Student: A glycine ringed by leucines leaves a flat patch on one helix of this target, a response regulator from Myxococcota. What does a minibinder need in order to fit there?

The target sequence: MSDGEEGRREVWVVEDDRALLQGLLTLIRDRGHRARGFSDPRRALKEALARPPKVLITDYQMPGLDGVELAKTLREKLGPKVPRIFLVSGSRMRRVELTQFDQVLRKPFRFVDLLAMVERALEGPRRRRSGQRLRAVDRADREAFESRSKRRAASEE

The starting binder: RRRRRSRRERLRDEAQEAIFLLFLPFYSRIRRRFARRRSSGVVSSILSFLRAADVDYDEDIEYDEDFDELDIILVLIFRILLRLLRIYFARQ

The predicted pose of the binder on its target:
């Protein structure tokens, strides 16, 4: 697999609030995901047009370029290469603005909700992998007891 | 139908959420209090210690040009707390 395919599994966060940006990046990285942060939405736009991520999380109100304009431009310019775009907003938004986003989270939000959205998007078109069979085959030899909850959850599907 | 998290995973997630929620106002308060200060020998010493404690992370921190040593210290503290939390729940 090429480096370009691995790079597309990145999660980008566009947020002008320094504490929120760094907190989110730290938590996403702690969960094992590659992540990149932008406090300037115009820089995020330029970089995404050159090499789009898999997932982009943006705030709504930001100086220079708001989250709606960012999302509109990305969809227009990237077409099928457009990332999954999630909005985090503390403000009410018009219905037409919401159509630019795959999902919207209102502030305050819980990190576990954001993470669930991100992880579903990173899995790609399918929600599950055929790796469920691989886990069942290897369960006894590896971390069997620690892995049982994963296997049980998978078999419910 | 969604996969269910184990009790250990749920408790870890709730603890991470609590740390995150406490971190944000702490970060903001520290930044406001020290916004006009330049880096000092104390700040540099704290940074050196925290970088040593964060030895397992090899990721570059992506930030704007105005991301200074204080911001790095605050992020490193948060990363260390999260790592300690992971170690605690891994030993269950």
């Amino acid at each position: 697999m090429s480096d370009g395919e691995e790079g597309r599994r990145e999660v980008w966060v566009v947020e002008d609030d320094r504490a929120l940006l760094q907190g989110l990046l730290t938590l996403i990285r702690d969960r094992g995901h590659r992540a990149r942060g932008f406090s300037d939405p115009r820089r995020a736009l330029k970089e995404a047009l050159a090499r789009p991520p898999k997932v982009l999380i943006t705030d709504y109100q930001m100086p220079g370029l708001d989250g709606v304009e960012l999302a509109k431009t990305l969809r227009e310019k990237l077409g099928p290469k457009v990332p999954r775009i999630f909005l985090v907003s503390g403000s009410r938004m018009r219905r037409v603005e919401l159509t630019q986003f795959d999902q919207v989270l209102r502030k305050p939000f819980r990190f576990v909700d954001l993470l669930a959205m991100v992880e579903r998007a990173l899995e790609g078109p399918r929600r599950r992998r055929s790796g469920q069979r691989l886990r069942a085959v290897d369960r006894a030899d590896r971390e069997a007891f620690e892995s049982r909850s994963k296997r049980r959850a998978a078999s419910e599907e | 139908r969604r996969r269910r998290r184990s009790r250990r995973e749920r408790l870890r997630d709730e603890a991470q959420e609590a740390i995150f929620l406490l971190f944000l106002p702490f970060y903001s308060r520290i930044r406001r209090r020290f916004a006009r200060r330049r880096s000092s020998g104390v700040v540099s010493s704290i940074l050196s210690f925290l970088r040593a404690a964060d030895v397992d992370y090899d990721e570059d921190i992506e930030y704007d040009e105005d991301f200074d040593e204080l911001d790095i210290i605050l992020v490193l503290i948060f990363r260390i707390l999260l790592r300690l939390l992971r170690i605690y729940f891994a030993r269950q």

Tutor: All the structures and binding outcomes we discuss are computed, not measured. That glycine is the target's Gly23, initially covered by the binder's Phe20, Phe23 and Phe78. Each round edits the incumbent, the best design so far.

Student: The binder's loop residue Phe67 rests against target Gln22. How does Phe67 to Leu affect recognition?

Tutor: Predicted recognition improves, making this the incumbent. Leucine keeps the Gln22 contact, the pose shifts, and binder Asp64 gains a salt bridge to target Arg29. Perhaps the smaller side chain lets the loop settle better.

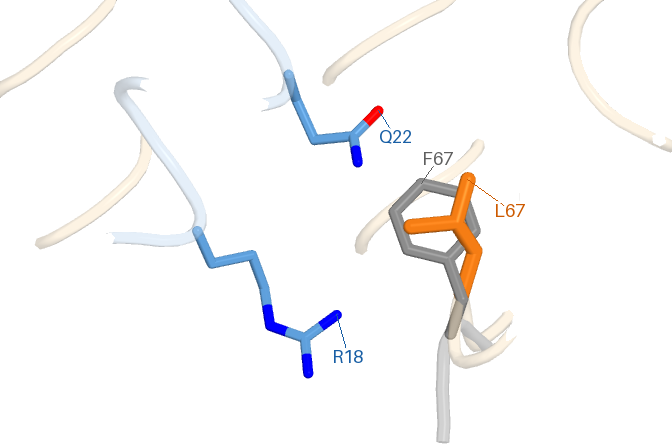
Phe67 to Leu, with the old side chain gray, the new one orange, and target Arg18 and Gln22 blue. Throughout, dashed lines are the polar contacts of just the one model drawn; some don't hold up in repeat predictions, and the text doesn't count them.

Student: Asp71, in binder helix 4, forms a salt bridge with target Arg18. What is the binding consequence of Asp71 to Glu?

Tutor: None, essentially, is predicted, so the incumbent stays. Glutamate makes the same bridge, suggesting that the flexible arginine accommodates either length.

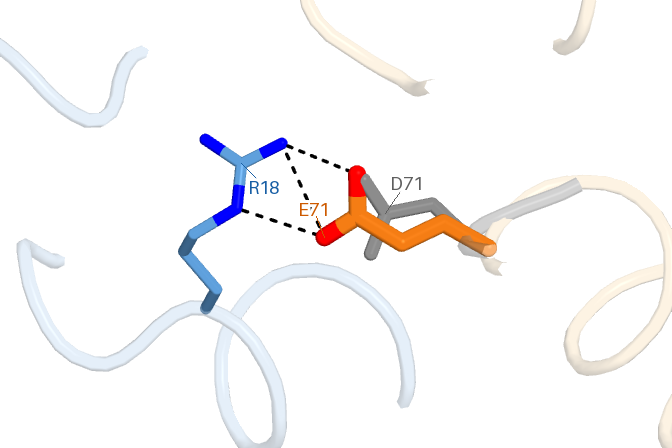
Asp71 to Glu beside target Arg18.

Student: Take Arg3 to Asn, Arg4 to Thr and Leu82 to His. The loop arginines lack lasting contacts, while Leu82, in helix 4, touches target Thr26, Leu27 and Asp30. Is this a weaker or stronger partner?

Tutor: Far weaker, the prediction says, with no reliable placement on the target. Polar histidine may suit the Leu27 surface poorly, but it is not tested alone.

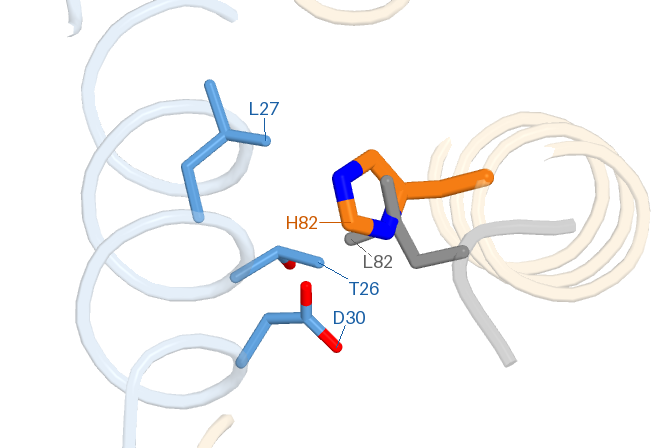
Leu82 to His with target Thr26, Leu27 and Asp30.

Student: In binder helix 1, Gln16 hydrogen-bonds to target Asp30 and Arg31. Glu17 lies against target Arg110 and Phe111, bonding to the latter's backbone, while Arg91 in helix 4 has no regular partner. Do Gln16 to Glu, Glu17 to Gln and Arg91 to Ser favour binding or disfavour it?

Tutor: They favour it, as modelled, and all three carry forward. Glu16 forms a salt bridge with target Arg31 and touches Leu27 and Phe111, despite the like charge of Asp30 nearby. Gln17 still touches target Arg110 and bonds to the backbones of both Phe109 and Phe111, plausibly because an amide can donate as well as accept hydrogen bonds. Ser91 stays unengaged. The pose shifts, and the binder loses Asp64's bridge to target Arg29 and Leu82's contact with Thr26. No single edit can take the credit.

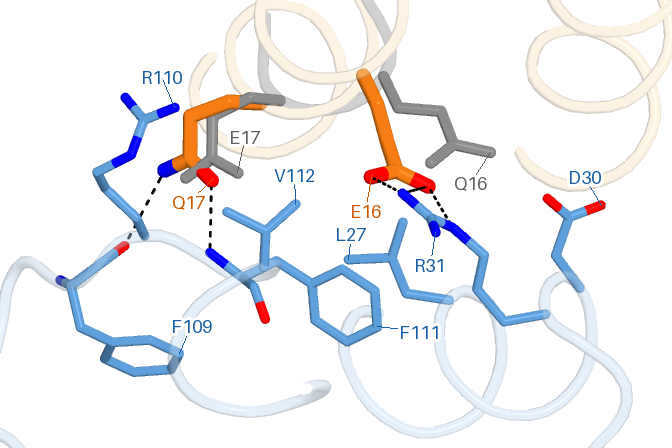
Gln16 to Glu and Glu17 to Gln among target Leu27, Asp30, Arg31 and Phe109 through Val112.

Student: Binder Tyr27, in helix 1, covers target Arg18, Ala19 and Gln22, and Leu82 still meets target Leu27 and Asp30. Could you explain how Tyr27 to Trp with Leu82 to Tyr affects recognition?

Tutor: Computed recognition suffers badly, and no dependable pose emerges. Either larger side chain might crowd the target helix.

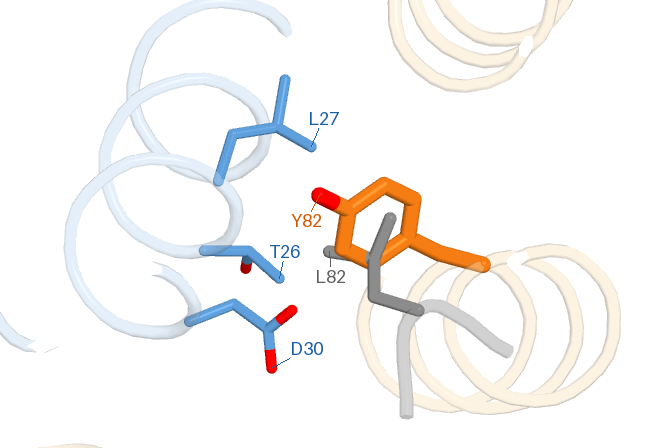
Leu82 to Tyr near target Thr26, Leu27 and Asp30.

Student: The backbone of binder loop residue Asp66 hydrogen-bonds to target Arg18. What word describes binding after Asp66 to Trp with Leu82 to Glu?

Tutor: Decline, and a steep one, is predicted. The new contacts are uncertain. Glutamate would bring negative charge beside target Asp30 and remove a hydrophobic partner for Leu27, though the tryptophan may also contribute.

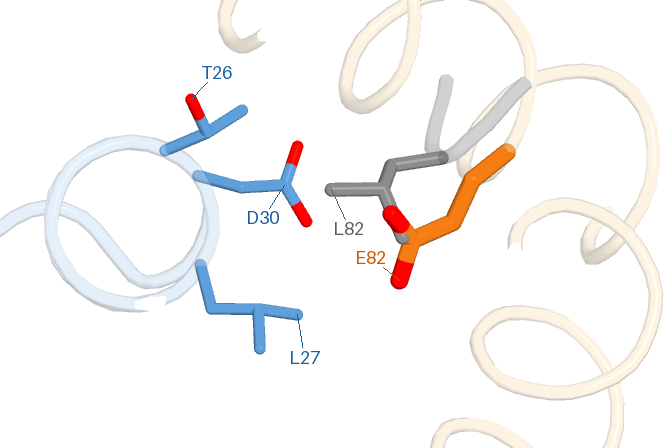
Leu82 to Glu, overlaid on the earlier pose, with target Thr26, Leu27 and Asp30.

Student: Binder Arg4 has no lasting contact. Does Arg4 to Leu alone make a weaker or stronger partner?

Tutor: Apparently neither, by prediction, so we keep the incumbent. Leucine also stays unengaged, which probably explains it. Binder Asp60 and Asp64 pick up contacts with target Arg29, without evident benefit.

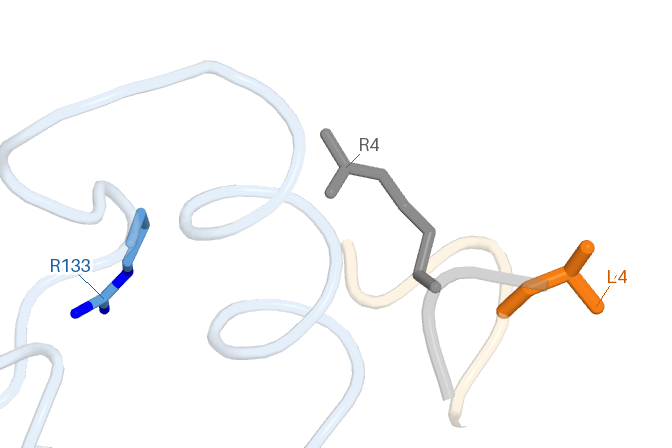
Arg4 to Leu, shown with target Arg133.

Student: Tyr27 covers the same target trio, Glu65 in binder helix 3 pairs with target Arg43, and Arg79 in helix 4 touches target Thr26. Do Tyr27 to Met, Glu65 to Thr and Arg79 to Leu favour binding or disfavour it?

Tutor: They strongly disfavour it in the model, leaving no trustworthy pose. Losing the ring, the salt bridge or the arginine's contact could each matter.

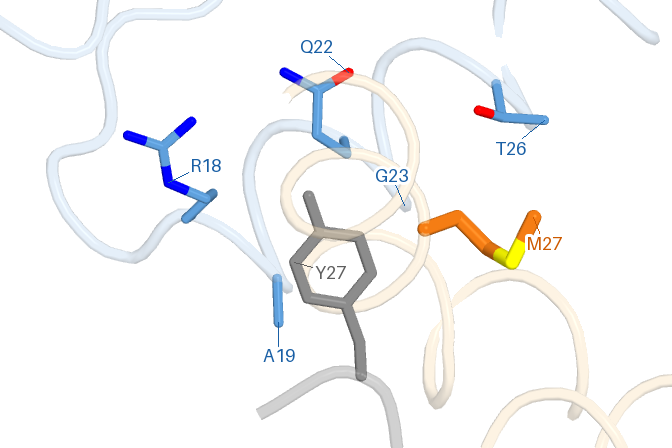
Tyr27 to Met, overlaid on the earlier pose, with target Arg18, Ala19, Gln22, Gly23 and Thr26.

Student: The binder's own Arg31, in helix 1, touches the similarly charged target Arg18. I wonder what Arg31 to Lys with Leu82 to Tyr does to recognition.

Tutor: It is expected to suffer greatly, and the placement is unresolved. Both variants carrying Tyr82 fare badly, hinting that the ring fits poorly against target Leu27 and Asp30, although neither isolates it.

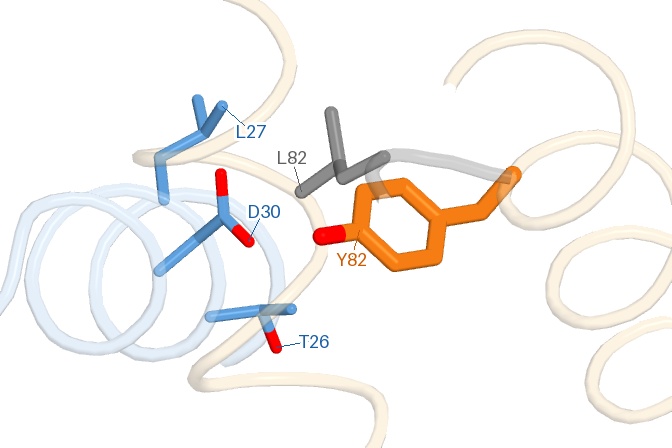
Leu82 to Tyr, overlaid on the earlier pose, beside target Thr26, Leu27 and Asp30.

Student: Binder Ala35, in a loop, has no steady partner, and Asp64 in helix 3 touches target Gly37. Sum up binding after Ala35 to Gly with Asp64 to Tyr.

Tutor: Improvement, as computed, and this becomes the incumbent. The pose shifts, but neither new residue holds a target contact, so the contacts do not explain the gain.

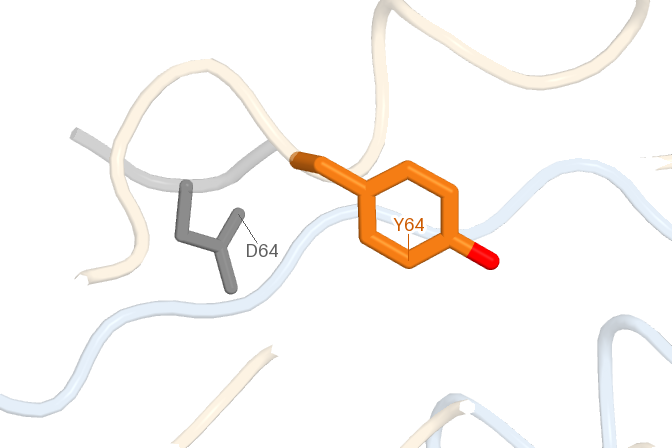
Asp64 to Tyr, with the old binder overlaid on the new pose and no target residue near enough to draw.

Student: On the binder, Ser28 in helix 1 grazes target Ala19, while Asp60 in helix 3 and Asp66 currently lack stable contacts. Do Ser28 to Lys, Asp60 to Leu and Asp66 to Glu give a weaker or stronger partner?

Tutor: Much weaker, it appears from the prediction, with no settled pose. Lysine might crowd target Ala19, but the edits cannot be separated here.

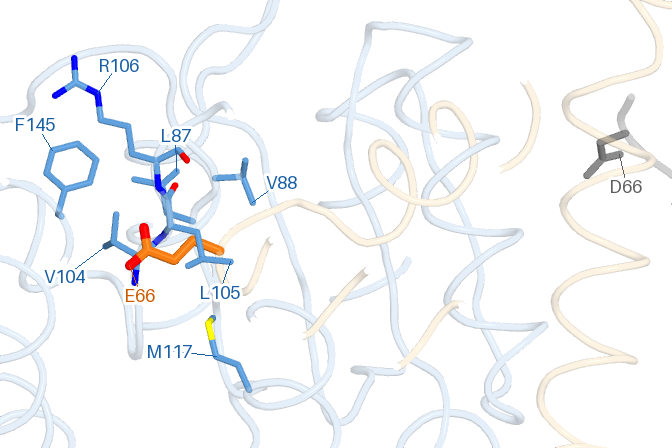
Asp66 to Glu, overlaid on the earlier pose, with target residues including Val104, Leu105 and Arg106.

Student: Does Asp60 to Leu by itself favour binding or disfavour it?

Tutor: It disfavours predicted binding, so aspartate stays. Leucine makes no steady contact either, leaving the cause unclear. The drop is smaller than the previous round's, suggesting that the other edits there add harm.

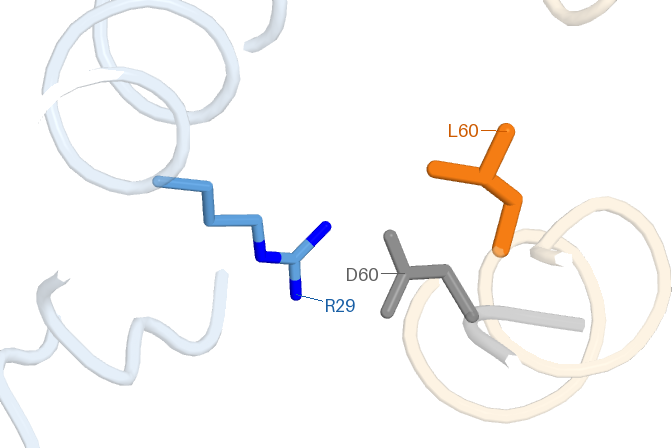
Asp60 to Leu near target Arg29, with the old binder overlaid on the new pose.

Student: Binder Arg12 in helix 1 sits near target Arg31, Tyr63 in helix 3 leans on target Arg29, and Val75 in helix 4 meets target Gln22. How do Arg12 to Tyr, Tyr63 to Lys and Val75 to Ile affect recognition?

Tutor: Modelled recognition suffers severely. In a shifted pose, Tyr12 only brushes target Asp30, Lys63 disengages, Ile75 keeps target Gln22, and binder Arg79 gains contact with Thr26. Repulsion between the lysine and target Arg29 is one possible cause.

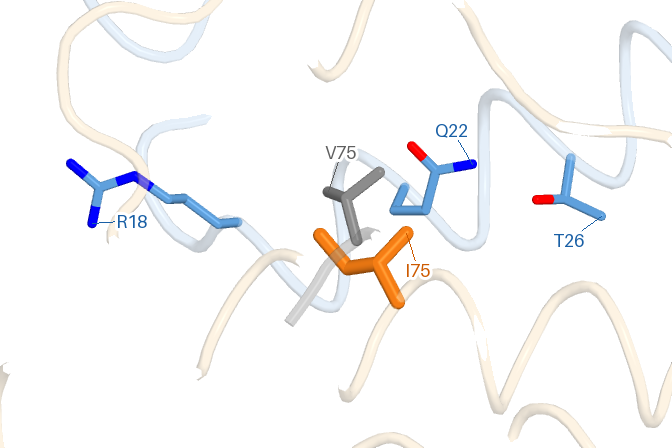
Val75 to Ile with target Arg18, Gln22 and Thr26.

Student: Binder Glu16 pairs with target Arg31, Tyr27 covers its usual trio, and Phe78 in helix 4 spans target Gly23, Thr26 and Leu27. What follows for binding from Glu16 to Ile, Tyr27 to Ala and Phe78 to Trp?

Tutor: Decline, predicted to be large, without a credible pose. Isoleucine cannot form the salt bridge, alanine lacks the ring, and tryptophan may overfill the glycine patch. Any of these could contribute.

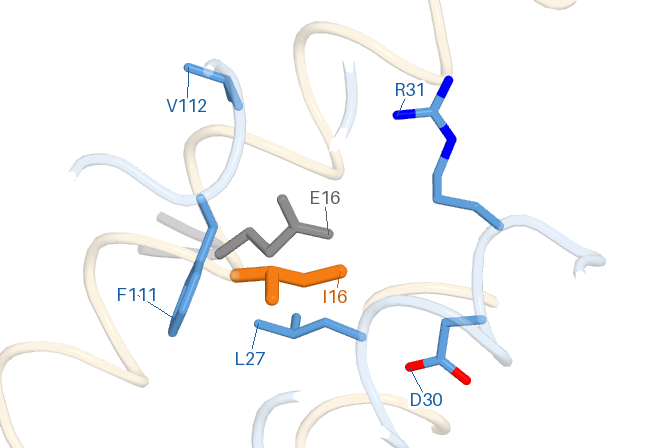
Glu16 to Ile among target Leu27, Asp30, Arg31, Phe111 and Val112.

Student: At those same positions, do Glu16 to Asp, Tyr27 to His and Phe78 to Leu make a weaker or stronger partner?

Tutor: Far weaker, as computed, and again the placement is uncertain. All three side chains shrink, so they may fall short of their partners.

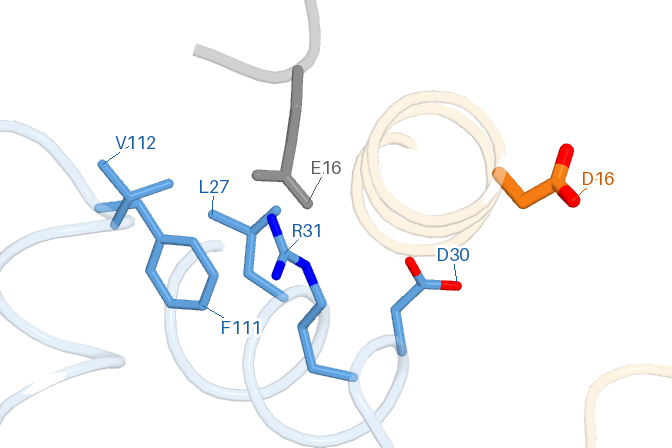
Glu16 to Asp, overlaid on the earlier pose, with target Leu27, Asp30, Arg31, Phe111 and Val112.

Student: Which design comes out best overall?

Tutor: The one carrying Gln16 to Glu, Glu17 to Gln, Ala35 to Gly, Asp64 to Tyr and Phe67 to Leu. It is predicted to bind far better than the start, with a confidently modelled interface.

Its sequence: RRRRRSRRERLRDEAEQAIFLLFLPFYSRIRRRFGRRRSSGVVSSILSFLRAADVDYDEDIEYYEDLDELDIILVLIFRILLRLLRIYFASQ

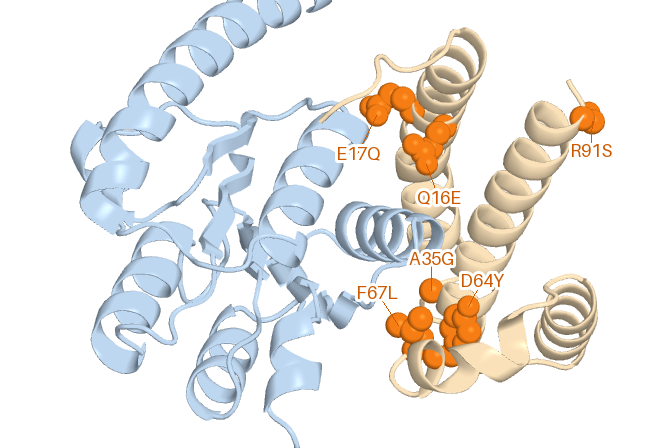
The final complex, with the target pale blue, the binder pale orange and side chains that differ from the start as orange spheres.

Student: So what does this target want from a binder?

Tutor: The predictions favour a hydrophobic centre, with binder Phe20 and Phe78 over target Gly23 and Leu27, binder Leu24 on target Ala19 and Leu20, and binder Tyr27, Leu67 and Val75 around target Gln22. Complementary charges surround it: binder Asp13 and Glu16 face target Arg31, either acid at binder position 71 faces Arg18, and binder Glu62 and Arg86 meet Arg34 and Asp30 respectively. Binder Gln17 offers an amide to the target backbone at Phe109 and Phe111. Several of these positions are never edited, so their roles rest on modelled contacts alone.

The predictions also favour keeping binder Asp60 over leucine, and avoiding polar or bulky replacements for Leu82 and substitutions of Tyr27. Every variant altering either of those last two fares far worse, though always alongside other edits.